A binder for this target has to settle on a surface that is mostly greasy but never uniformly so. The target is a Bet v I/Major latex protein domain-containing protein from Orchidaceae, a member of a plant protein family best known for the birch pollen allergen Bet v 1. The site mixes valines, leucines, isoleucines and prolines with histidines, serines and a few acidic residues. Hydrophobic side chains can bury themselves here, but polar groups that lose water need new partners. The binder is an antibody Fv, with a heavy and a light chain. Everything below, structures and outcomes alike, is computed from predicted complexes, not measured at the bench.

Target sequence: MIKGFLYHELEADVPADDLWEVYGTIRLAKVVMELIPHVILKVEVEEGDGGVGTIIRTSYPPESSGPKYSKQKFVKVDNEKHVKEIQVIEGGLIGLGFSSYLIHFEIIEKEKSISIIKSSILYELKDDHIDVISLASIVPSVHVANSVVKHIKESKI

Starting binder, heavy chain then light chain: VH: DVQLVESGGGLVQPGGSRKLSCAASGFDFDFYLMHWVRQAPEKGLEWVAYIEPYGLNSYYADTVKGRFTISRDNPKNTLFLQMTSLRSEDTAMYYCARSFTGFFPLNFAMDVWGAGTTVTVSS VL: DIQLTQSPASLAVSLGQRVTISCRASESISNVYLKRLQWYQQKPGQPPKLLIYAASKLASGVPARFSGSGSGTDFSLNIHPVEEDDIAMYFCQQGAKHPLTFGGGTKLEIK

Structure prediction before any mutation:
């Protein structure tokens, strides 16, 4: 097993609780469908209400090369620490030699109206599949973070 | 309409410097991987550099490494190429181009190109 | 560096005929999801235009008479039927390894 870790921080001039109201609930799905449909075409809730155990199905635009969908399970939602973990359980990269693909978000209050969005990916890849390691990318998480910040700023008007 | 417009070309002496700009409109510039590609007169295409979405990383062809710097000003939707220590073999039409980006970075297809700006390095 | 060798360097065909342009890579550049081989059309005085991405997928707005195929080291662009609007240079491009590289080009003319 090959293990990998990808990481990014975004500092944003929005309150941490405002970020968590989006990240910590199913509202995140609505934001990404509205703001980045060219990346994530559709998000459907198959089970749950946004808490631990929630299962979503994410569909990707048909013009994209690669997986057509993934199923993702919320395995951690910590409202006190502002931490959310999402495990890909089917489709996406799991069918391509990845044995584990975990998306981690953490919202940190730096100052009253300044926050840090930490985005991480922890993955495990089968030994014979090093050729697909480049498919693991932090860029979609960065786009989600920027989209949520934009959404909050536009919603305050 | 998706559009890329290059500027900043012209005549420059060997050893000189020049900064090219590419103004982007009609798409979410921050999320797109951006390239510079050049074409010498009556020659083929040569990739020069690209910069990742959000400016995360930059990559260069060996022929320009150490002399050229790709950068982007995401709030202004503008891509740049800072060229220094220019040589006669740098004479070319310089295109900016974007790669469409899905959730999976599967290829480096350049789906939109600007019209180009010419840099001529001559004594 | 991955070198892309295009053949032929130029050709002239009659309207309505089939054209096949070859692109050969110096090392393998494909698997199921990493077919990072593109084709571009460039008319005189114009920038390149994307025709085919991921070896075989048509770019938006490209007529179905264009098609791409291949894997590993050997790739082809097919044009059938050839129309007058197809007079151009054609380039393949790989994105599998840095540096990104283009083929030397193929000039298509109509007899």
């Amino acid at each position: 097993m090959i293990k990998g870790f990808l990481y990014h921080e975004l500092e944003a001039d929005v309150p941490a609780d405002d970020l968590w109201e989006v990240y910590g609930t199913i509202r995140l799905a609505k934001v990404v469908m509205e703001l980045i449909p060219h990346v994530i075409l559709k998000v459907e809730v198959e089970e749950g209400d946004g808490g631990v155990g929630t299962i979503i199905r994410t569909s990707y635009p048909p013009e994209s090369s690669g997986p057509k969908y993934s199923k993702q399970k919320f395995v951690k939602v910590d409202n006190e620490k502002h931490v959310k973990e999402i495990q890909v359980i089917e489709g996406g990269l799991i069918g391509l030699g990845f044995s584990s693909y975990l998306i981690h978000f953490e919202i940190i209050e730096k100052e009253k109206s300044i926050s840090i969005i930490k985005s991480s990916i922890l993955y495990e890849l089968k030994d014979d599949h090093i050729d697909v390691i480049s498919l693991a990318s932090i860029v979609p998480s960065v786009h989600v973070a920027n989209s949520v910040v934009k959404h909050i700023k536009e919603s305050k008007i | 309409d998706v559009q890329l417009v290059e500027s900043g070309g012209g005549l420059v002496q060997p050893g000189g410097s020049r900064k090219l700009s590419c103004a982007a409109s009609g798409f979410d510039f921050d999320f797109y991987l951006m390239h510079w590609v050049r074409q010498a007169p009556e020659k083929g295409l040569e990739w020069v550099a690209y910069i990742e979405p959000y400016g995360l990383n930059s990559y260069y062809a060996d022929t320009v490494k150490g002399r050229f710097t790709i950068s982007r000003d995401n709030p202004k939707n503008t891509l740049f190429l800072q060229m220094t220590s220019l040589r006669s073999e740098d004479t070319a039409m310089y295109y900016c181009a974007r790669s469409f980006t899905g959730f999976f970075p599967l290829n480096f297809a350049m789906d939109v190109w600007g019209a180009g700006t010419t840099v001529t390095v001559s004594s | 560096d991955i070198q892309l060798t295009q053949s032929p360097a130029s050709l002239a065909v009659s309207l309505g005929q089939r054209v096949t342009i070859s692109c050969r890579a110096s090392e393998s550049i494909s698997n199921v999801y990493l077919k990072r081989l593109q084709w571009y059309q460039q008319k005189p005085g114009q920038p390149p235009k994307l025709l085919i991405y991921a070896a075989s997928k048509l770019a938006s707005g490209v007529p179905a008479r264009f098609s791409g195929s291949g894997s590993g080291t050997d790739f082809s662009l097919n044009i059938h039927p050839v129309e007058e609007d197809d007079i151009a240079m054609y380039f393949c491009q790989q994105g599998a390894k840095h540096p990104l590289t283009f083929g030397g080009g193929t000039k298509l003319e109509i007899k």

Residues are numbered sequentially along each chain, not by an antibody scheme. In the starting model, the heavy chain supplies most of the greasy contact. Its F103 packs against target V39, I40, Y60 and P140, while F104 sits on Y60, P67 and L93. Heavy Y54 lies against V142, H143 and N146 and hydrogen-bonds to H143. The light chain adds Y33 and L34 on target leucines, and polar contacts from N31 and R36. Each design below changes one or two residues of the running best, which at first is this starting binder.

The first design makes two swaps in the third heavy-chain loop, T101->G and N107->K. T101 has no steady contact with the target, and N107 only grazes S65. If both swaps are made, binding to the target is likely to be far poorer, so the starting binder remains the running best. Neither new residue is placed with confidence in the model. Glycine may loosen the loop and lysine brings a positive charge, but the pair cannot be separated, so neither swap can be blamed on its own.

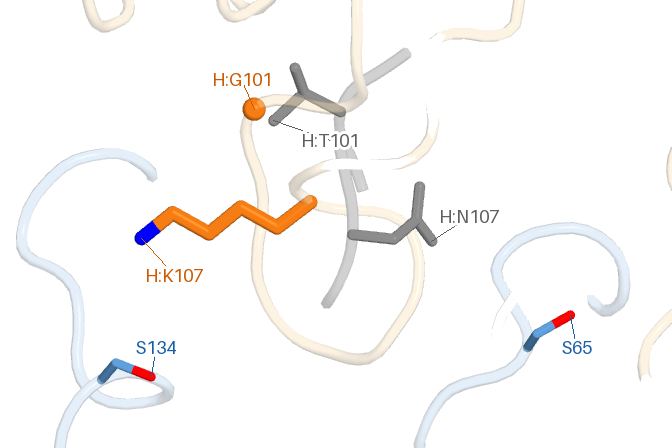
Heavy T101->G and N107->K beside target S65 and S134, with old side chains in gray, new ones in orange and target residues in blue. Only one of the repeated predictions is pictured each time, with dashes for its possible hydrogen bonds; the text counts only contacts that most of the models share.

Next comes heavy Y54->T, in the second heavy-chain loop. The tyrosine packs on target V142, H143 and N146 and hydrogen-bonds to H143. Against the running best, the Y54->T variant is predicted to lose on affinity by a wide margin, and it is set aside. Threonine still meets V139 and V142, but the contacts with H143 and N146 are gone. The likely reason is size: threonine is much smaller and has no aromatic ring to cover this patch.

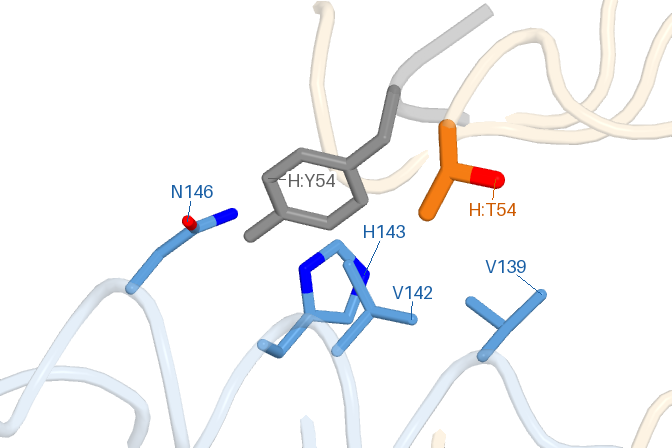
Heavy Y54->T near target V139, V142, H143 and N146.

The third design pairs heavy L56->I with heavy F103->P. L56 makes only glancing contact with target H8, I138, V139 and V142, whereas F103 is buried against V39, I40, Y60 and P140. Should both swaps be adopted, the model expects the target to be held about equally tightly, and the running best does not change. I56 now packs on I138, V139 and V142, while P103 keeps only V39 and Y60. Perhaps the gain at one position offsets the loss at the other, but neither swap is tested alone here.

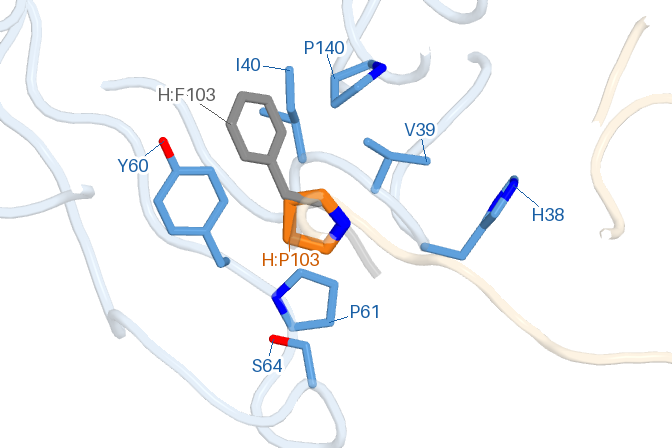
Heavy F103->P near target V39, I40, Y60 and P140.

Heavy F103 is then changed by itself, F103->R, with the same four target residues around the original phenylalanine. The F103->R form of the binder is predicted to grip the target far less tightly, and it is not kept. Arginine still packs on Y60 and P140 but loses V39 and I40. A plausible reason is that a charged side chain pays a high price for sitting in a greasy pocket.

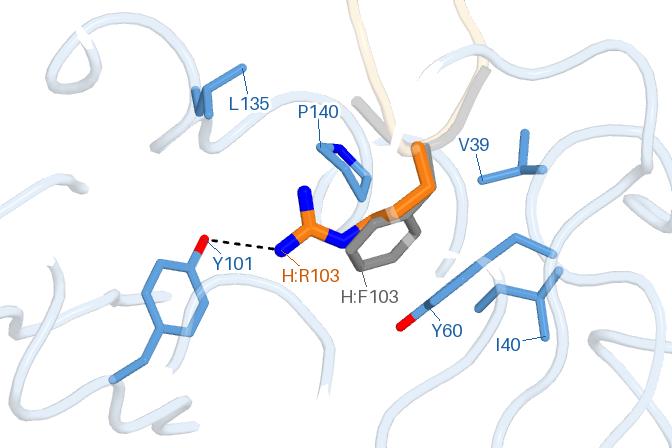
Heavy F103->R near target V39, I40, Y60 and P140.

Heavy A109->G lies near the end of the same loop, where the alanine has no steady contact with the target. Applied to the running best, A109->G is predicted to be roughly binding-neutral, so the starting binder stays in place. The glycine touches nothing either, though nearby L106 picks up a contact with target G66. A small change away from the interface would be expected to matter little.

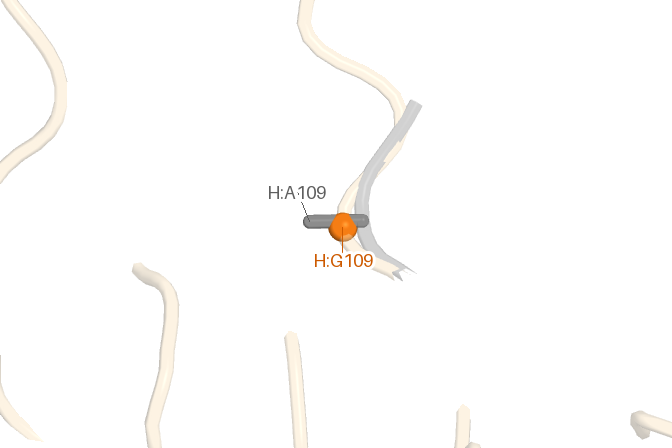
Heavy A109->G, with no target residue close enough to be drawn.

The next swap is heavy P53->Q, right beside Y54. The proline packs on target V139 and makes no other listed contact. Judged against the running best, the P53->Q variant's hold on the target is predicted to be firmer, and it becomes the new running best. Glutamine packs on the same V139, so the contacts do not explain the improvement.

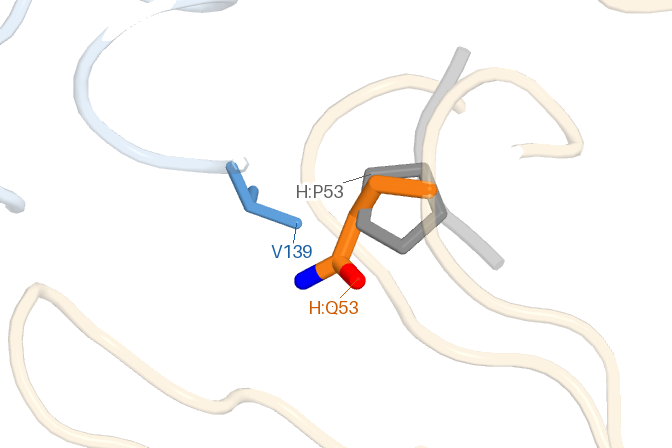
Heavy P53->Q beside target V139.

With heavy Q53 now in place, the light chain gets V32->I, in its first loop. V32 has no steady contact with the target, although its neighbors do. If V32->I is made, binding to the target is likely to be comparable, and the running best keeps its valine. Isoleucine makes no steady contact either. The two side chains are both greasy and differ little in size, which fits the small effect.

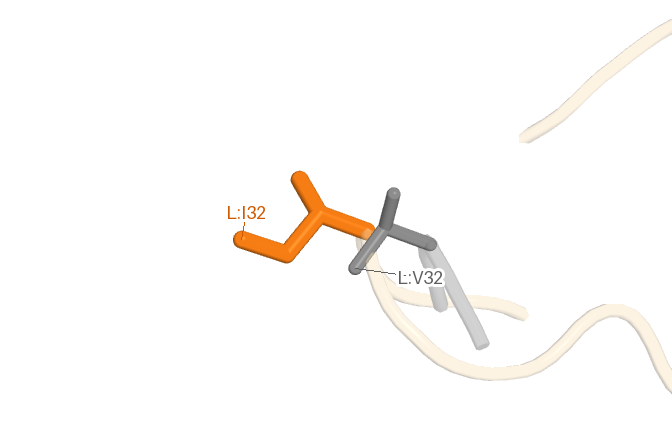
Light V32->I, with no target residue close enough to be drawn.

Light R36->L removes a positive charge from that same loop. In the running best, R36 hydrogen-bonds to the backbone of target D131; in the starting model its partner was S134. Against the running best, the R36->L variant roughly ties on predicted affinity, so the arginine stays. Yet L36 has no steady contact, the hydrogen bond from light N31 to D131 disappears, and light L34 no longer packs on V132 or L135. The contacts alone would suggest a loss, and they do not explain the tie.

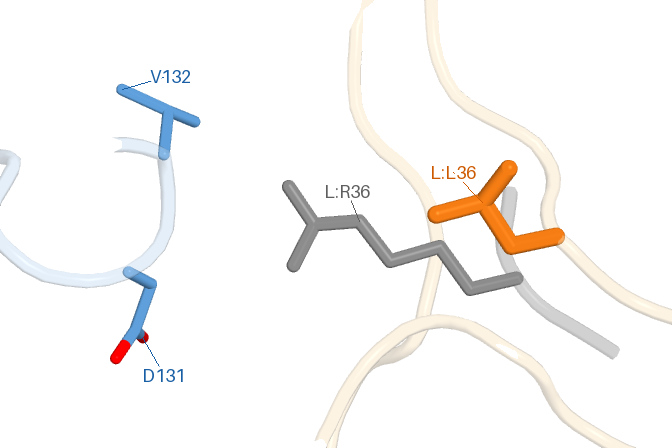
Light R36->L near target D131 and V132.

Another pair follows on the heavy chain, Y54->W and G102->N. Y54 packs on target V142 and H143 and hydrogen-bonds to H143, while G102 just grazes H38 and V39. Should the two swaps be adopted, the target is predicted to be held far more weakly, and the running best is unchanged. This is puzzling, because W54 keeps every one of those contacts and adds N146, and N102 packs on S64. The contacts give no clear reason, and the fault could lie with either swap or with both.

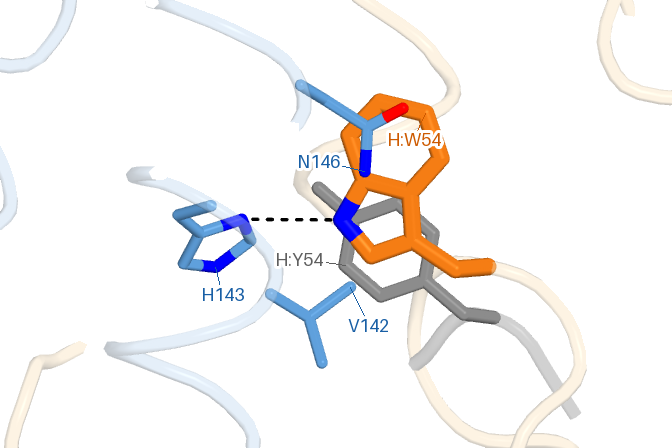
Heavy Y54->W near target V142, H143 and N146.

The following design alters position 31 in both chains: heavy F31->D and light N31->P. Heavy F31 packs on target I36, H38 and H143, and light N31 hydrogen-bonds to D131. The doubly swapped form of the binder is predicted to grip the target less tightly, so both original residues are retained. Heavy D31 hydrogen-bonds to H38 but no longer reaches I36 or H143, while light P31 packs on V132 and gives up the bond to D131. Trading away an aromatic ring and a polar contact together probably costs more than the new contacts return, though the share of each is unknown.

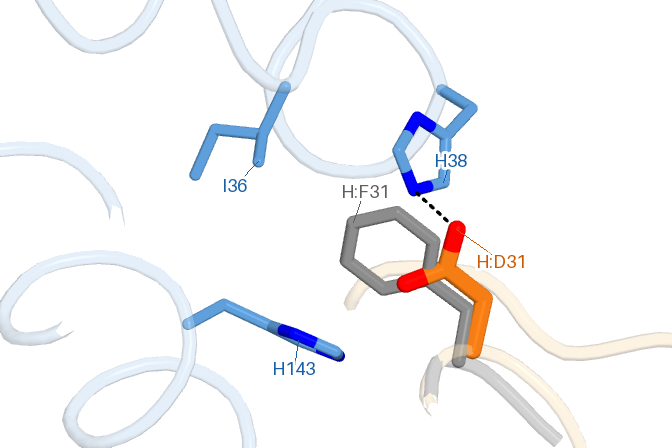
Heavy F31->D near target I36, H38 and H143.

Two light-chain swaps come together next, Y53->Q and G95->A. Light Y53 lightly brushes target E63 and S65, and G95 has no steady contact. Applied to the running best, the pair is predicted to favor binding, and the design carrying both swaps takes over as the running best. Neither Q53 nor A95 steadily touches the target, and heavy L106 even loses its contact with L135. The contacts therefore do not account for the gain, and the credit cannot be divided between the two.

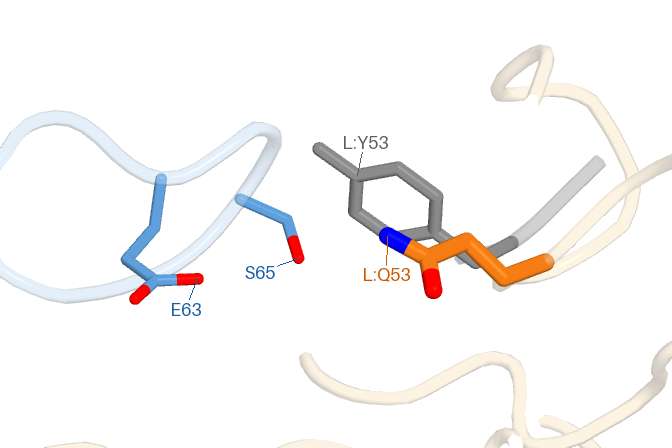
Light Y53->Q near target E63 and S65.

Heavy Y54 is revisited with Y54->K. As before, the tyrosine packs on target V142 and H143 and hydrogen-bonds to H143. Judged against the running best, the Y54->K variant's hold on the target is predicted to be far looser, and the tyrosine stays. The model cannot place the lysine with confidence. Lysine has no ring, and its charge is probably a poor match for the greasy part of this patch.

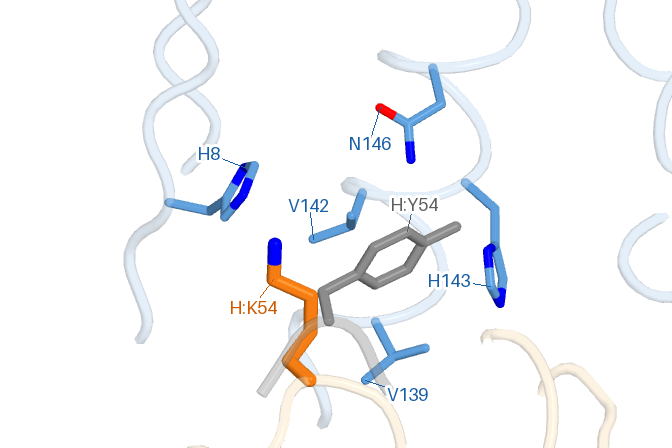
Heavy Y54->K near target V139, V142, H143 and N146.

Light K57->Q, in the second light-chain loop, replaces a charged residue that packs on target S64. If K57->Q is made, binding to the target is likely to be comparable, and the running best keeps K57. Glutamine loses the steady contact with S64. That single contact at a small polar residue probably contributes little.

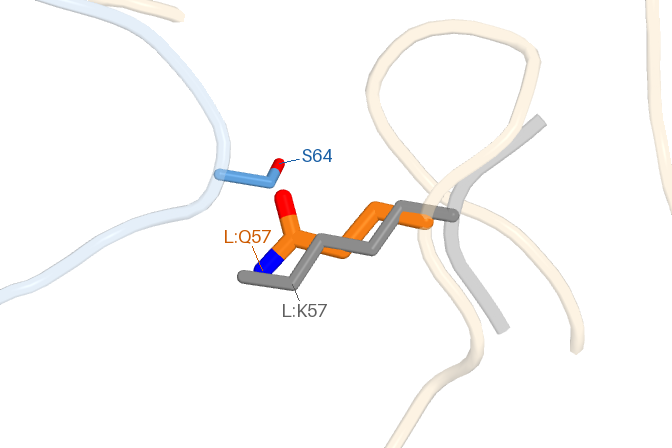
Light K57->Q beside target S64.

Heavy F103->G strips the side chain from the phenylalanine that packs on target V39, I40, Y60 and P140. Against the running best, the F103->G variant is predicted to lose on affinity by a large margin, and it is dropped. The glycine merely skims H38, V39 and P140. New contacts appear nearby, with heavy F100 on E63, heavy F104 on P140 and a hydrogen bond from heavy N107 to S65, but they evidently do not make up for the lost greasy surface.

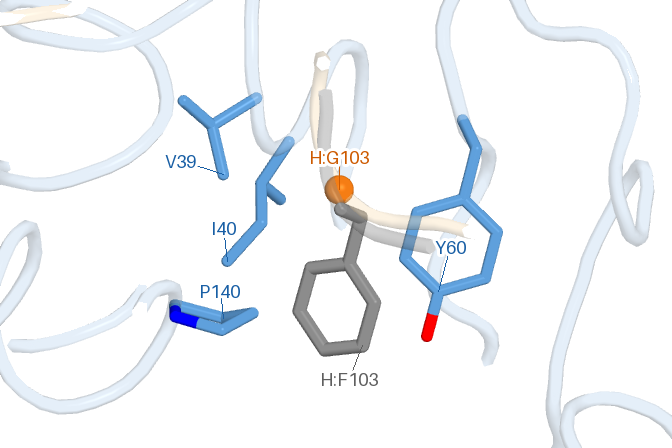
Heavy F103->G near target V39, I40, Y60 and P140.

Light Y33->L exchanges an aromatic ring for a smaller greasy side chain. Y33 packs on target L96 and V132. Should Y33->L be adopted, the target is predicted to be held about equally tightly, and Y33 remains. Leucine keeps L96 and loses V132. A greasy side chain against L96 may be most of what this position needs.

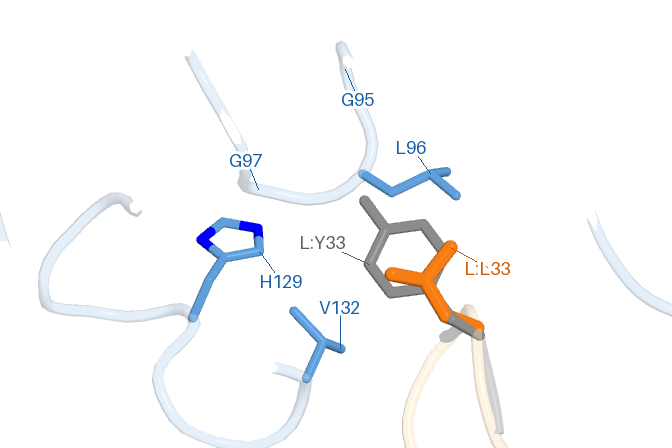
Light Y33->L near target L96 and V132.

The overall best is therefore the starting binder with heavy P53->Q, light Y53->Q and light G95->A, and it is predicted to bind far better than the start.

Best binder, heavy chain then light chain: VH: DVQLVESGGGLVQPGGSRKLSCAASGFDFDFYLMHWVRQAPEKGLEWVAYIEQYGLNSYYADTVKGRFTISRDNPKNTLFLQMTSLRSEDTAMYYCARSFTGFFPLNFAMDVWGAGTTVTVSS VL: DIQLTQSPASLAVSLGQRVTISCRASESISNVYLKRLQWYQQKPGQPPKLLIQAASKLASGVPARFSGSGSGTDFSLNIHPVEEDDIAMYFCQQAAKHPLTFGGGTKLEIK

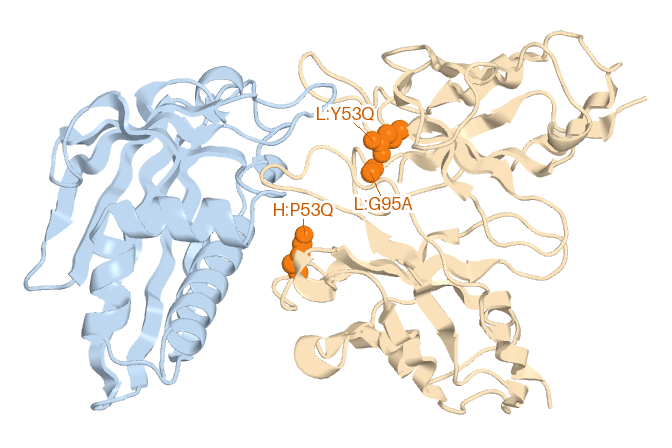
The whole complex, with the target in pale blue, the binder in pale orange and the side chains that differ from the start as orange spheres.

What does this target want from a binder? The predictions favor a heavy chain that carries the core of the interface. At heavy 54 they favor tyrosine, which packs on V142 and H143 and hydrogen-bonds to H143. Threonine and lysine both fare far worse there, and tryptophan does too, though only alongside G102->N. At heavy 103 they favor a large greasy side chain against V39, I40, Y60 and P140, and disfavor arginine and glycine. Proline ties there, but only in the company of L56->I. Heavy F31 and light N31 also look worth keeping, though they were changed only as a pair.

Around this core, the predictions favor glutamine at heavy 53, and glutamine at light 53 together with alanine at light 95, for reasons the contacts do not reveal. Light 32, 33, 36 and 57 and heavy 109 tolerate the single swaps tried. The pair T101->G and N107->K is best avoided. Heavy F104, P105 and L106 and light L34 touch the target in the best model but are never swapped, so their importance remains an open question.